A protein surface that mixes oily side chains with charged and polar ones poses a double problem. A binder has to cover the oily parts closely enough to exclude water, yet any polar group it buries along the way needs a new partner. A largely helical site on the DUF4476 domain-containing protein from a Bacteroidota bacterium presented this problem to a nanobody of 123 residues. All structures and binding effects described here were computed, and none was measured.

Target sequence: MRGAWMLLVMGSLWGQSCIVASMSEVEFNYFRMEVASQSIESSRIALLKAVLPEHCLSAAQLRDLLWTLDYESSRVEVLRFAADRVYNPATLHEILEPLFTTESGKREFERWWEKWQKSRSKK

Starting nanobody: QVQLQESGGGLVQAGSSLRLACAATGSNIVILIMGWYRQAPGKQRGMVAIIQANDDTNYADSVKGRFTISRDNAKNTVYLQMNSLKPEDTATYYCHAKIVVRAGGGFLSGDYWGQGTQVTVSS

Folding the sequences together gives this model.
Amino acid sequence: MRGAWMLLVMGSLWGQSCIVASMSEVEFNYFRMEVASQSIESSRIALLKAVLPEHCLSAAQLRDLLWTLDYESSRVEVLRFAADRVYNPATLHEILEPLFTTESGKREFERWWEKWQKSRSKK
Amino acid sequence: QVQLQESGGGLVQAGSSLRLACAATGSNIVILIMGWYRQAPGKQRGMVAIIQANDDTNYADSVKGRFTISRDNAKNTVYLQMNSLKPEDTATYYCHAKIVVRAGGGFLSGDYWGQGTQVTVSS
Repeated sequence: MRGAWMLLVMGSLWGQSCIVASMSEVEFNYFRMEVASQSIESSRIALLKAVLPEHCLSAAQLRDLLWTLDYESSRVEVLRFAADRVYNPATLHEILEPLFTTESGKREFERWWEKWQKSRSKK
Repeated sequence: QVQLQESGGGLVQAGSSLRLACAATGSNIVILIMGWYRQAPGKQRGMVAIIQANDDTNYADSVKGRFTISRDNAKNTVYLQMNSLKPEDTATYYCHAKIVVRAGGGFLSGDYWGQGTQVTVSS
């Protein structure tokens, strides 16, 4: 299927580069509150998965959305599909690191970070 | 406007199978949970089966091993395969969905119910 067209560039399947946040402050706050209001984690992740591929985010906005998730493994799951939507990726590690406090969460985050950095440098 | 449209009910002999379907329609919707509830005359409506966005399922004890919930995300449709039907399965079956509607820069969560479909199992 054409799921990879989400973004823009003709022979490349990966979307258009993000240069600025695409939600207003009000729009972002409404979205964040709606995600936070879901009573089960799988619903929070589903809402993020439906909306985030259509937007560009700051690292701080992604941090605030990840804070709505109860489990650190969920935070990494969201990173796998949302990190490429962040327009200021150089600051991601510093901004997101505080979200991971358990030993397993820290390992999973660092493993994701190393893989994601390698995939970005090969482009 | 969100609508749930149910189909597949009927009158069958004990030991038979039926398959219920429920399609969710509407613009700009994100489906978080879908499921089936049933109500026999004089009883409270009770959960039969639910499926979360991550495909986690939960079943009432009385139907485990006989009923299977599944979904088709491309059609926004949930199914209930009902095997080895018993007279005590006789009830009106209601589709339920928890849905977020994207509208006017906002998000609205809601619980939606179908009109119900009758399942009658004769001995």

Residues are numbered sequentially along each chain, without an antibody numbering scheme. In the starting model, the nanobody used all three of its binding loops. V30, L32 and I33 of CDR1 lay against the target's L47, A50, Q38, S43 and I40, while Q52 and N54 of CDR2 met the target near S42. CDR3 covered the target's F31, L47 and V51 and made polar links to its E34, Q38 and E54. Each trial made one swap in the template, meaning the best design up to that point, and was judged against it.

The first trial changed Q to I at position 52, in CDR2, and was predicted to be very harmful. The glutamine had rested against the target's I40 and formed a hydrogen bond with its S42. Isoleucine is a plausible neighbor for I40, but its side chain cannot hydrogen-bond, which may have been the cost. The variant could not be placed reliably on the target, and the template was kept.

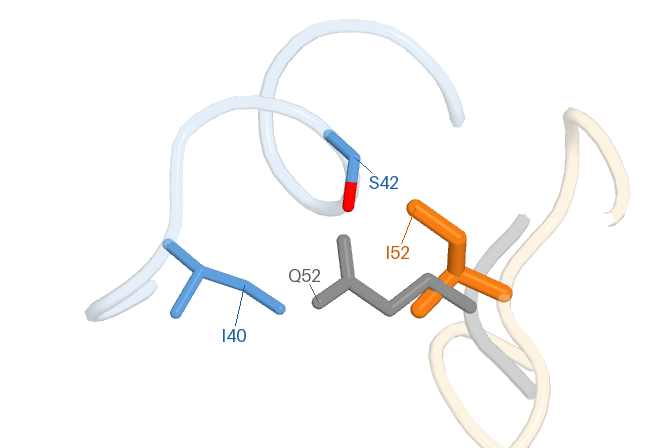
Q to I at position 52, laid onto the template's pose near target I40 and S42, with the old side chain gray, the new one orange and target residues blue. Throughout, dashed lines are the polar contacts of just the one model drawn; a bond that most other predictions lack is treated as absent in the text.

Swapping F to I at position 107, in CDR3, also scored far below the template. The phenylalanine ring had lain against the target's F31, E34 and V51. No dependable pose emerged for isoleucine. Both residues are hydrophobic, so the result suggested that a broad, flat ring covered this patch in a way that a smaller, branched side chain could not.

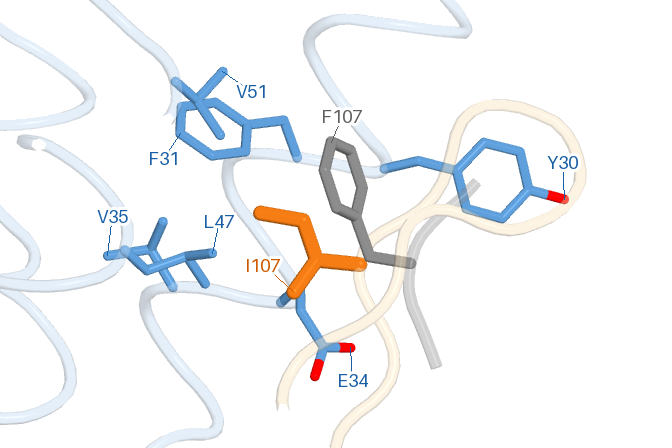
F to I at position 107, laid onto the template's pose among target Y30, F31, E34, V35, L47 and V51.

With V to N at position 30, in CDR1, the nanobody was much less likely to bind, by the model. Valine had sat against the target's L47 and A50, neither of which offers a polar side chain. Asparagine is similar in size, but its amide would probably have given up water there without finding a partner. The model settled on no clear binding arrangement.

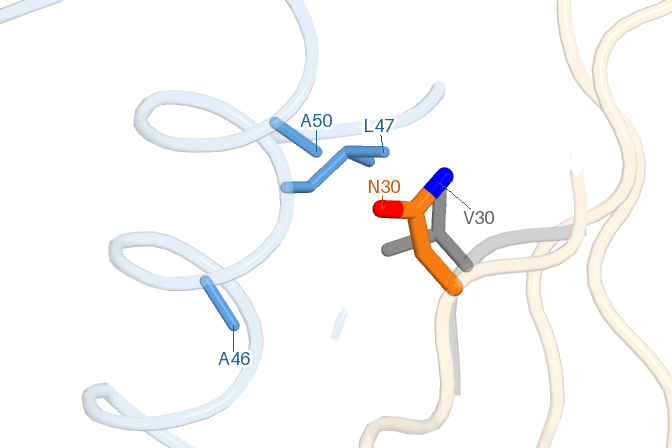
V to N at position 30, laid onto the template's pose beside target A46, L47 and A50.

The next trial, V to K at position 100 in CDR3, was predicted to bind far worse. This valine had also touched the target's L47. Lysine brought a long, positively charged side chain to a nonpolar contact, and the expense of burying that charge was a likely reason why no trustworthy pose was found.

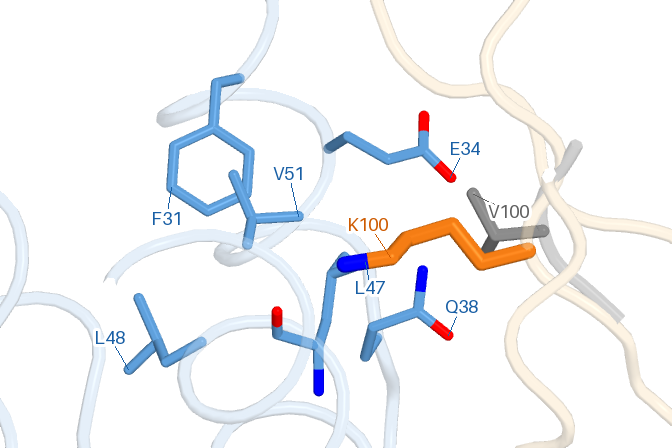
V to K at position 100, laid onto the template's pose near target F31, E34, Q38, L47, L48 and V51.

Changing R to S at position 102, in CDR3, made the modelled interaction much weaker. Arginine had done two jobs, leaning on the target's V51 and forming a salt bridge with its E54. Serine has neither the reach nor the charge for these, although with the variant's placement uncertain, the two losses could not be told apart.

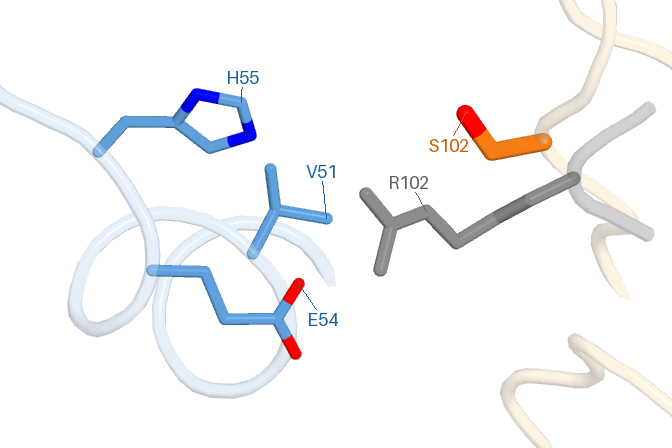
R to S at position 102, laid onto the template's pose near target V51, E54 and H55.

K to Y at position 98, near the start of CDR3, was predicted to be very harmful. The lysine had only grazed the target's Q38, yet the tyrosine variant had no convincing pose. So faint a contact did not explain the result. One possibility was that lysine helped to support the nanobody's own loop.

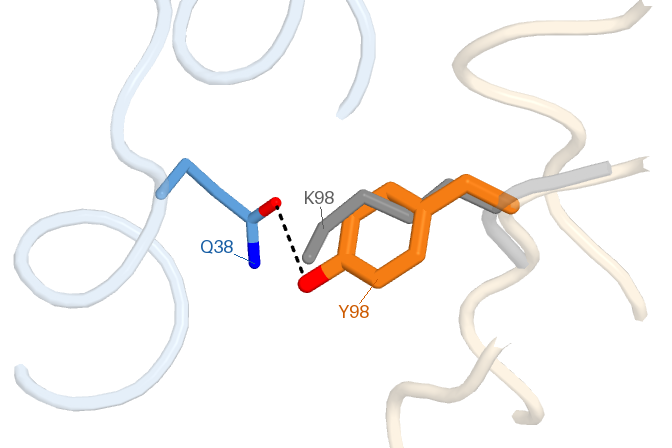
K to Y at position 98, shown with target Q38.

The swap of F to W at position 107 was predicted to bind better. Tryptophan kept the contacts with the target's F31, E34 and V51 and also reached Y30. Nearby, the nanobody's R102 exchanged its salt bridge to the target's E54 for one to E27. Taken with the isoleucine trial, this suggested that the patch rewarded a large aromatic surface, though the new salt bridge may have contributed. The W107 design became the template.

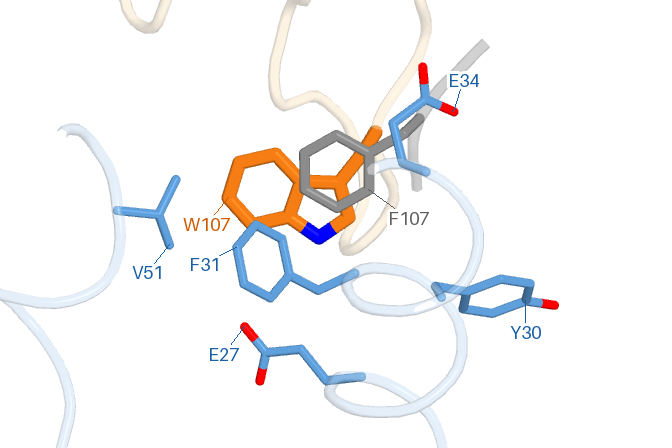
F to W at position 107, among target E27, Y30, F31, E34 and V51.

S to A at position 109, in CDR3, scored below this template. Serine had made hydrogen bonds to the target's E34 and Q38, including one from its backbone to E34. Alanine merely brushed those two residues. The swap removed only a hydroxyl group, so that group probably both paired with the polar side chains and held the backbone in position. Serine was retained.

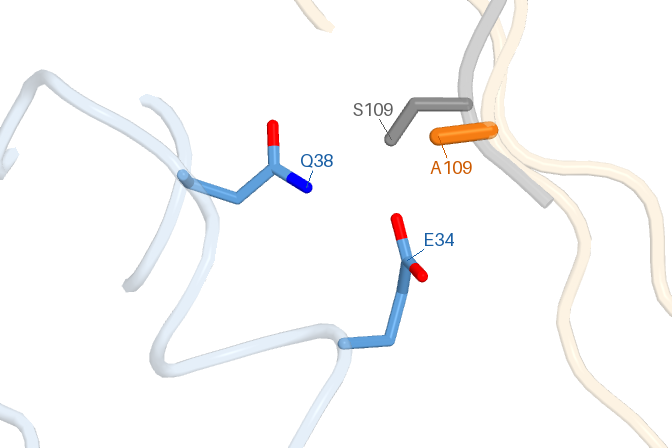
S to A at position 109, beside target E34 and Q38.

A trial of K to F at position 98 left the nanobody far less likely to bind, by the model. Lysine was still making only marginal contact with the target's Q38, and the variant could not be docked with any certainty. Phenylalanine lacks the hydroxyl of tyrosine, so that group alone was unlikely to explain the earlier result. The two rings shared bulk, rigidity and a lack of charge.

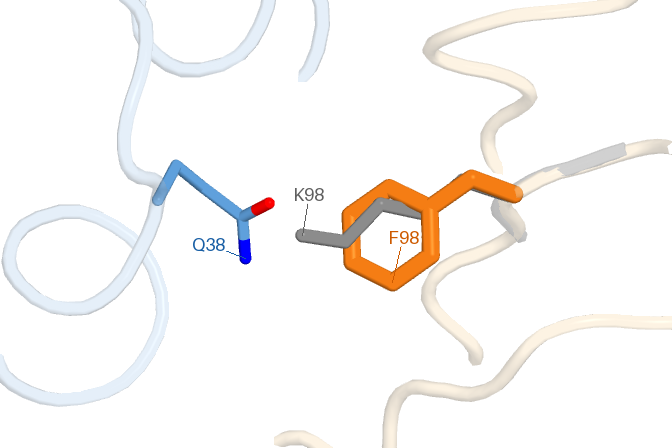
K to F at position 98, laid onto the template's pose near target Q38.

Changing L to Y at position 32, in CDR1, strengthened the modelled interaction. Leucine had touched the target's Q38 and S43. Tyrosine lay against Q38, A46 and L47 and also formed a hydrogen bond with Q38, so its combination of ring and hydroxyl seemed well matched to this boundary between polar and oily surface.

The whole pose shifted as well. The nanobody's I33 and Q52 left the target's I40, and its V30 left L47. In exchange, I33 gained the target's A46, A53 gained A50, and W107 gained M23. The predicted benefit may therefore have come partly from this rearrangement. The design with Y32 and W107 was carried forward as the template.

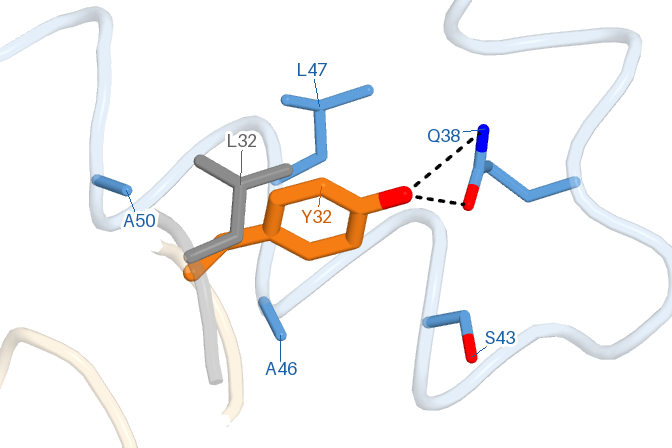
L to Y at position 32, with the old nanobody laid onto the new pose, near target Q38, S43, A46, L47 and A50.

K to F at position 98 was then tried in the new template, and it again scored far lower. The lysine now skimmed the target's S43, and phenylalanine once more yielded no reliable complex. The contacts still offered no explanation, but the same result in a shifted pose was consistent with a role for lysine within the nanobody.

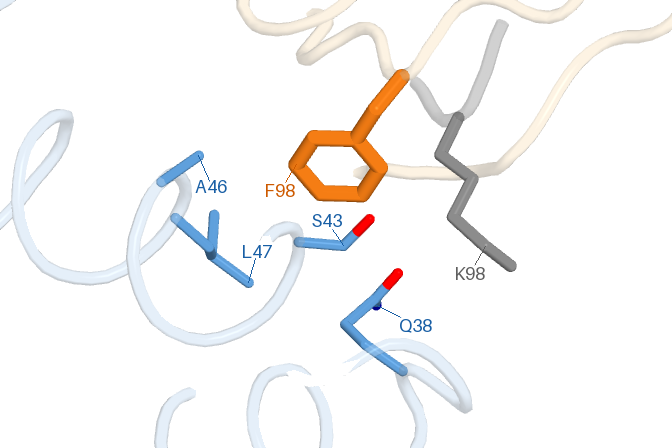
K to F at position 98, near target Q38, S43, A46 and L47.

V to I at position 100 was predicted to be harmless, scoring about level with the template. Isoleucine kept the contact with the target's L47 and extended to F31 and E34. Elsewhere, the nanobody's N54 picked up the target's K49, while S109 lost its packing against E34. The position evidently tolerated a little more hydrocarbon, unlike the charged lysine, but additional contacts brought no clear gain. Valine stayed in the template.

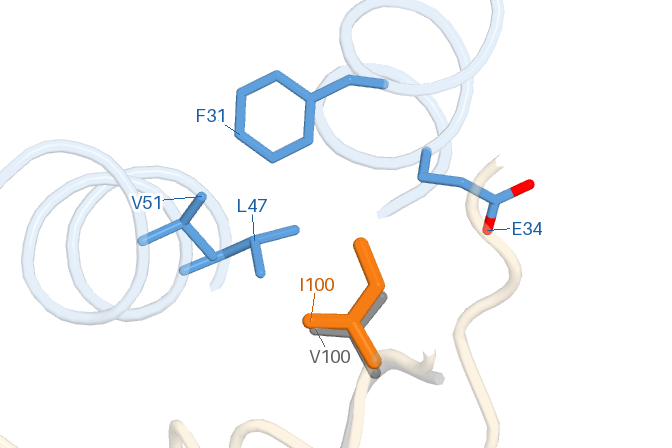
V to I at position 100, among target F31, E34, L47 and V51.

The variant with W to L at position 107 was predicted to bind far worse. By this stage tryptophan spanned the target's M23, E27, Y30, F31, V51 and H55, with a hydrogen bond to E27. Leucine could supply neither that breadth nor a side-chain hydrogen bond donor. As with isoleucine earlier, the model found no stable placement, which strengthened the inference that being hydrophobic was not enough here.

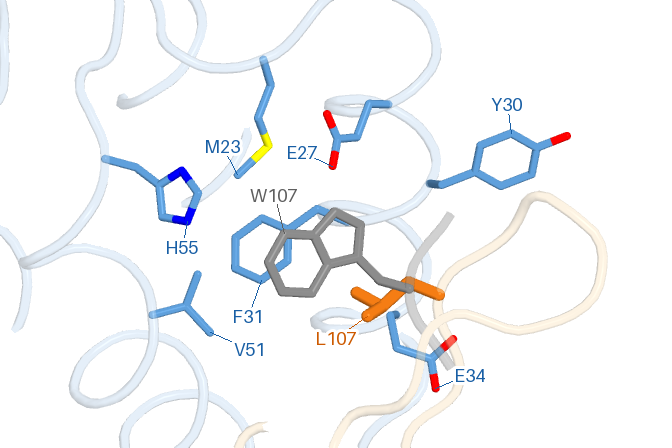
W to L at position 107, laid onto the template's pose among target M23, E27, Y30, F31, E34, V51 and H55.

G to L at position 106, in CDR3, was predicted to be helpful. Glycine, having no side chain, had hardly reached the target's Y30. Leucine settled against that ring, while the neighboring W107 gave up its own contact with it. The gain probably came from giving Y30 a hydrophobic partner of its own, and a less flexible loop may also have helped. L106 joined Y32 and W107 in the template.

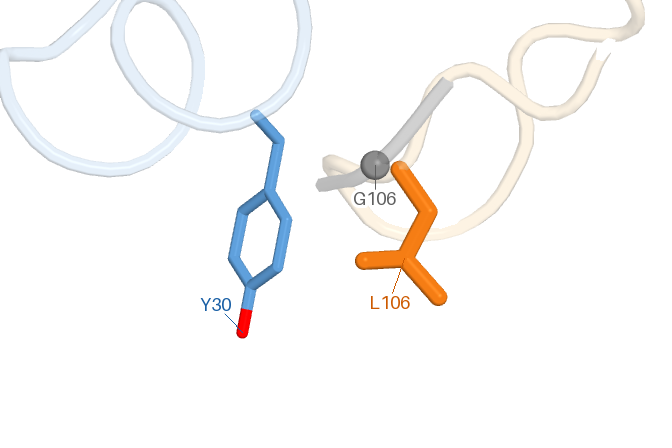
G to L at position 106, beside target Y30.

One residue earlier in the loop, G to N at position 105 left the modelled interaction essentially unchanged. Glycine had been only just in touch with the target's E27 and Y30. Asparagine rested against V26 and E27, and the nanobody's W107 regained contact with Y30. The amide made no hydrogen bond to the target, which may be why the closer approach earned nothing. The swap was not adopted.

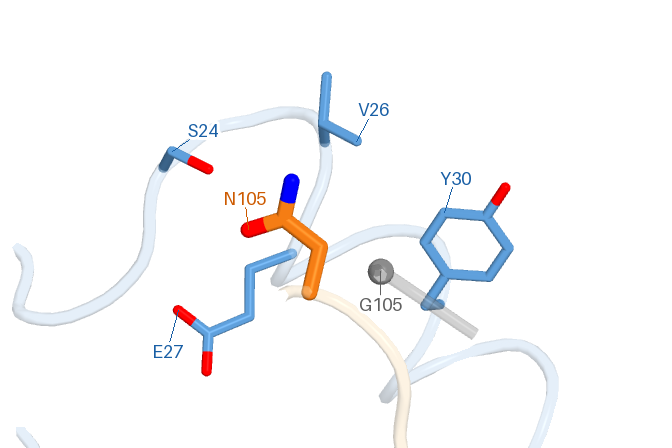
G to N at position 105, near target S24, V26, E27 and Y30.

R to N at position 102 scored below the template. The salt bridge to the target's E27 became a hydrogen bond, and the nanobody's W107 lost its packing against that residue. New contacts appeared in CDR2, where A53 touched the target's K49 and N54 formed a hydrogen bond with its E77, but they did not make up the difference. Together with the serine trial, this pointed to a need for a long, positive side chain, and arginine was kept.

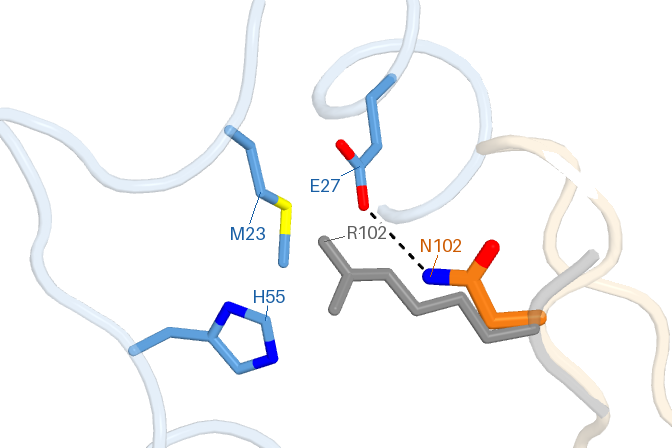
R to N at position 102, near target M23, E27 and H55.

With I to N at position 33, in CDR1, the nanobody was predicted to bind worse. Isoleucine had fitted against the target's S43 and A46, whereas asparagine held no consistent contact with the target. Small residues leave a shallow surface on a helix, and a branched hydrocarbon probably covered it better than an amide that favors water. The template was unchanged.

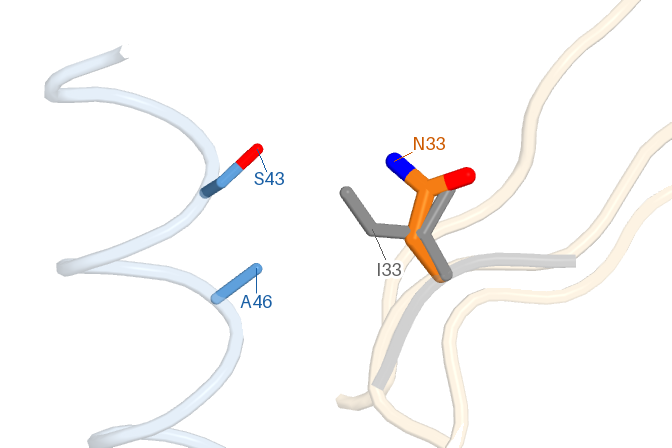
I to N at position 33, beside target S43 and A46.

Reverting W to F at position 107 was predicted to be very harmful. Phenylalanine still touched the target's M23, E27, F31 and E34, but it no longer reached V51 or H55, and the hydrogen bond to E27 disappeared. The variant did keep a pose, which neither aliphatic replacement had done in earlier templates. An aromatic ring thus seemed to supply part of the fit, with the larger indole and its NH group supplying the rest.

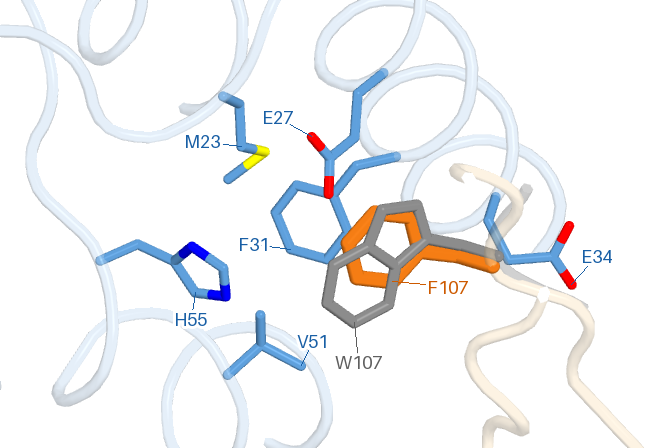
W to F at position 107, among target M23, E27, F31, E34, V51 and H55.

The best design overall carried three swaps: L to Y at position 32, G to L at position 106 and F to W at position 107. It scored far above the starting nanobody, and its interface was predicted with confidence.

Final nanobody: QVQLQESGGGLVQAGSSLRLACAATGSNIVIYIMGWYRQAPGKQRGMVAIIQANDDTNYADSVKGRFTISRDNAKNTVYLQMNSLKPEDTATYYCHAKIVVRAGGLWLSGDYWGQGTQVTVSS

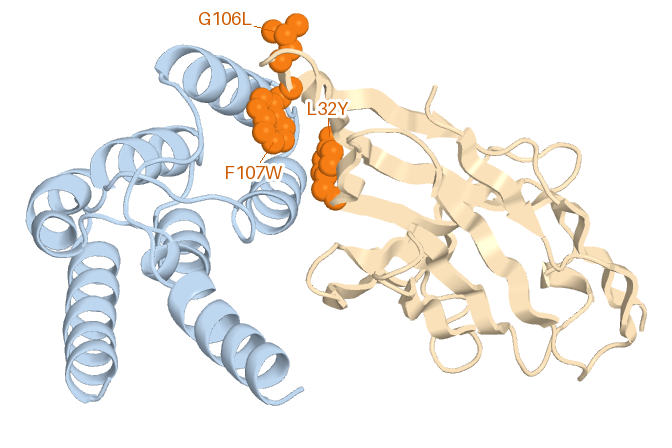
The final complex, with the target pale blue, the nanobody pale orange and the side chains that differ from the start as orange spheres.

For this target, the predictions favored a large aromatic anchor supported by well-placed polar groups. Tryptophan at nanobody position 107 covered the target's M23, E27, F31, E34, V51 and H55 and formed a hydrogen bond with E27. Beside it, leucine at 106 suited the target's Y30, and tyrosine at 32 joined a hydrogen bond to Q38 with packing on A46 and L47. Arginine at 102 was favored opposite the target's E27, and serine at 109 opposite E34 and Q38. Compact hydrophobic residues were preferred along the helix from S43 to A50: valine at nanobody position 30, isoleucine at 33, and valine or isoleucine at 100.

The predictions argued against shrinking the anchor, putting polar or charged groups at those hydrophobic positions, or removing the charge at 102 or the hydroxyl at 109. They also disfavored aromatic rings in place of the nanobody's K98, despite its slight contact, and isoleucine in place of Q52, though that was tried only in the starting pose. The nanobody's D56 remained close to the like-charged E77 of the target, a possible repulsion that no trial examined. Extra contact alone, as at positions 100 and 105, was not enough to improve predicted binding.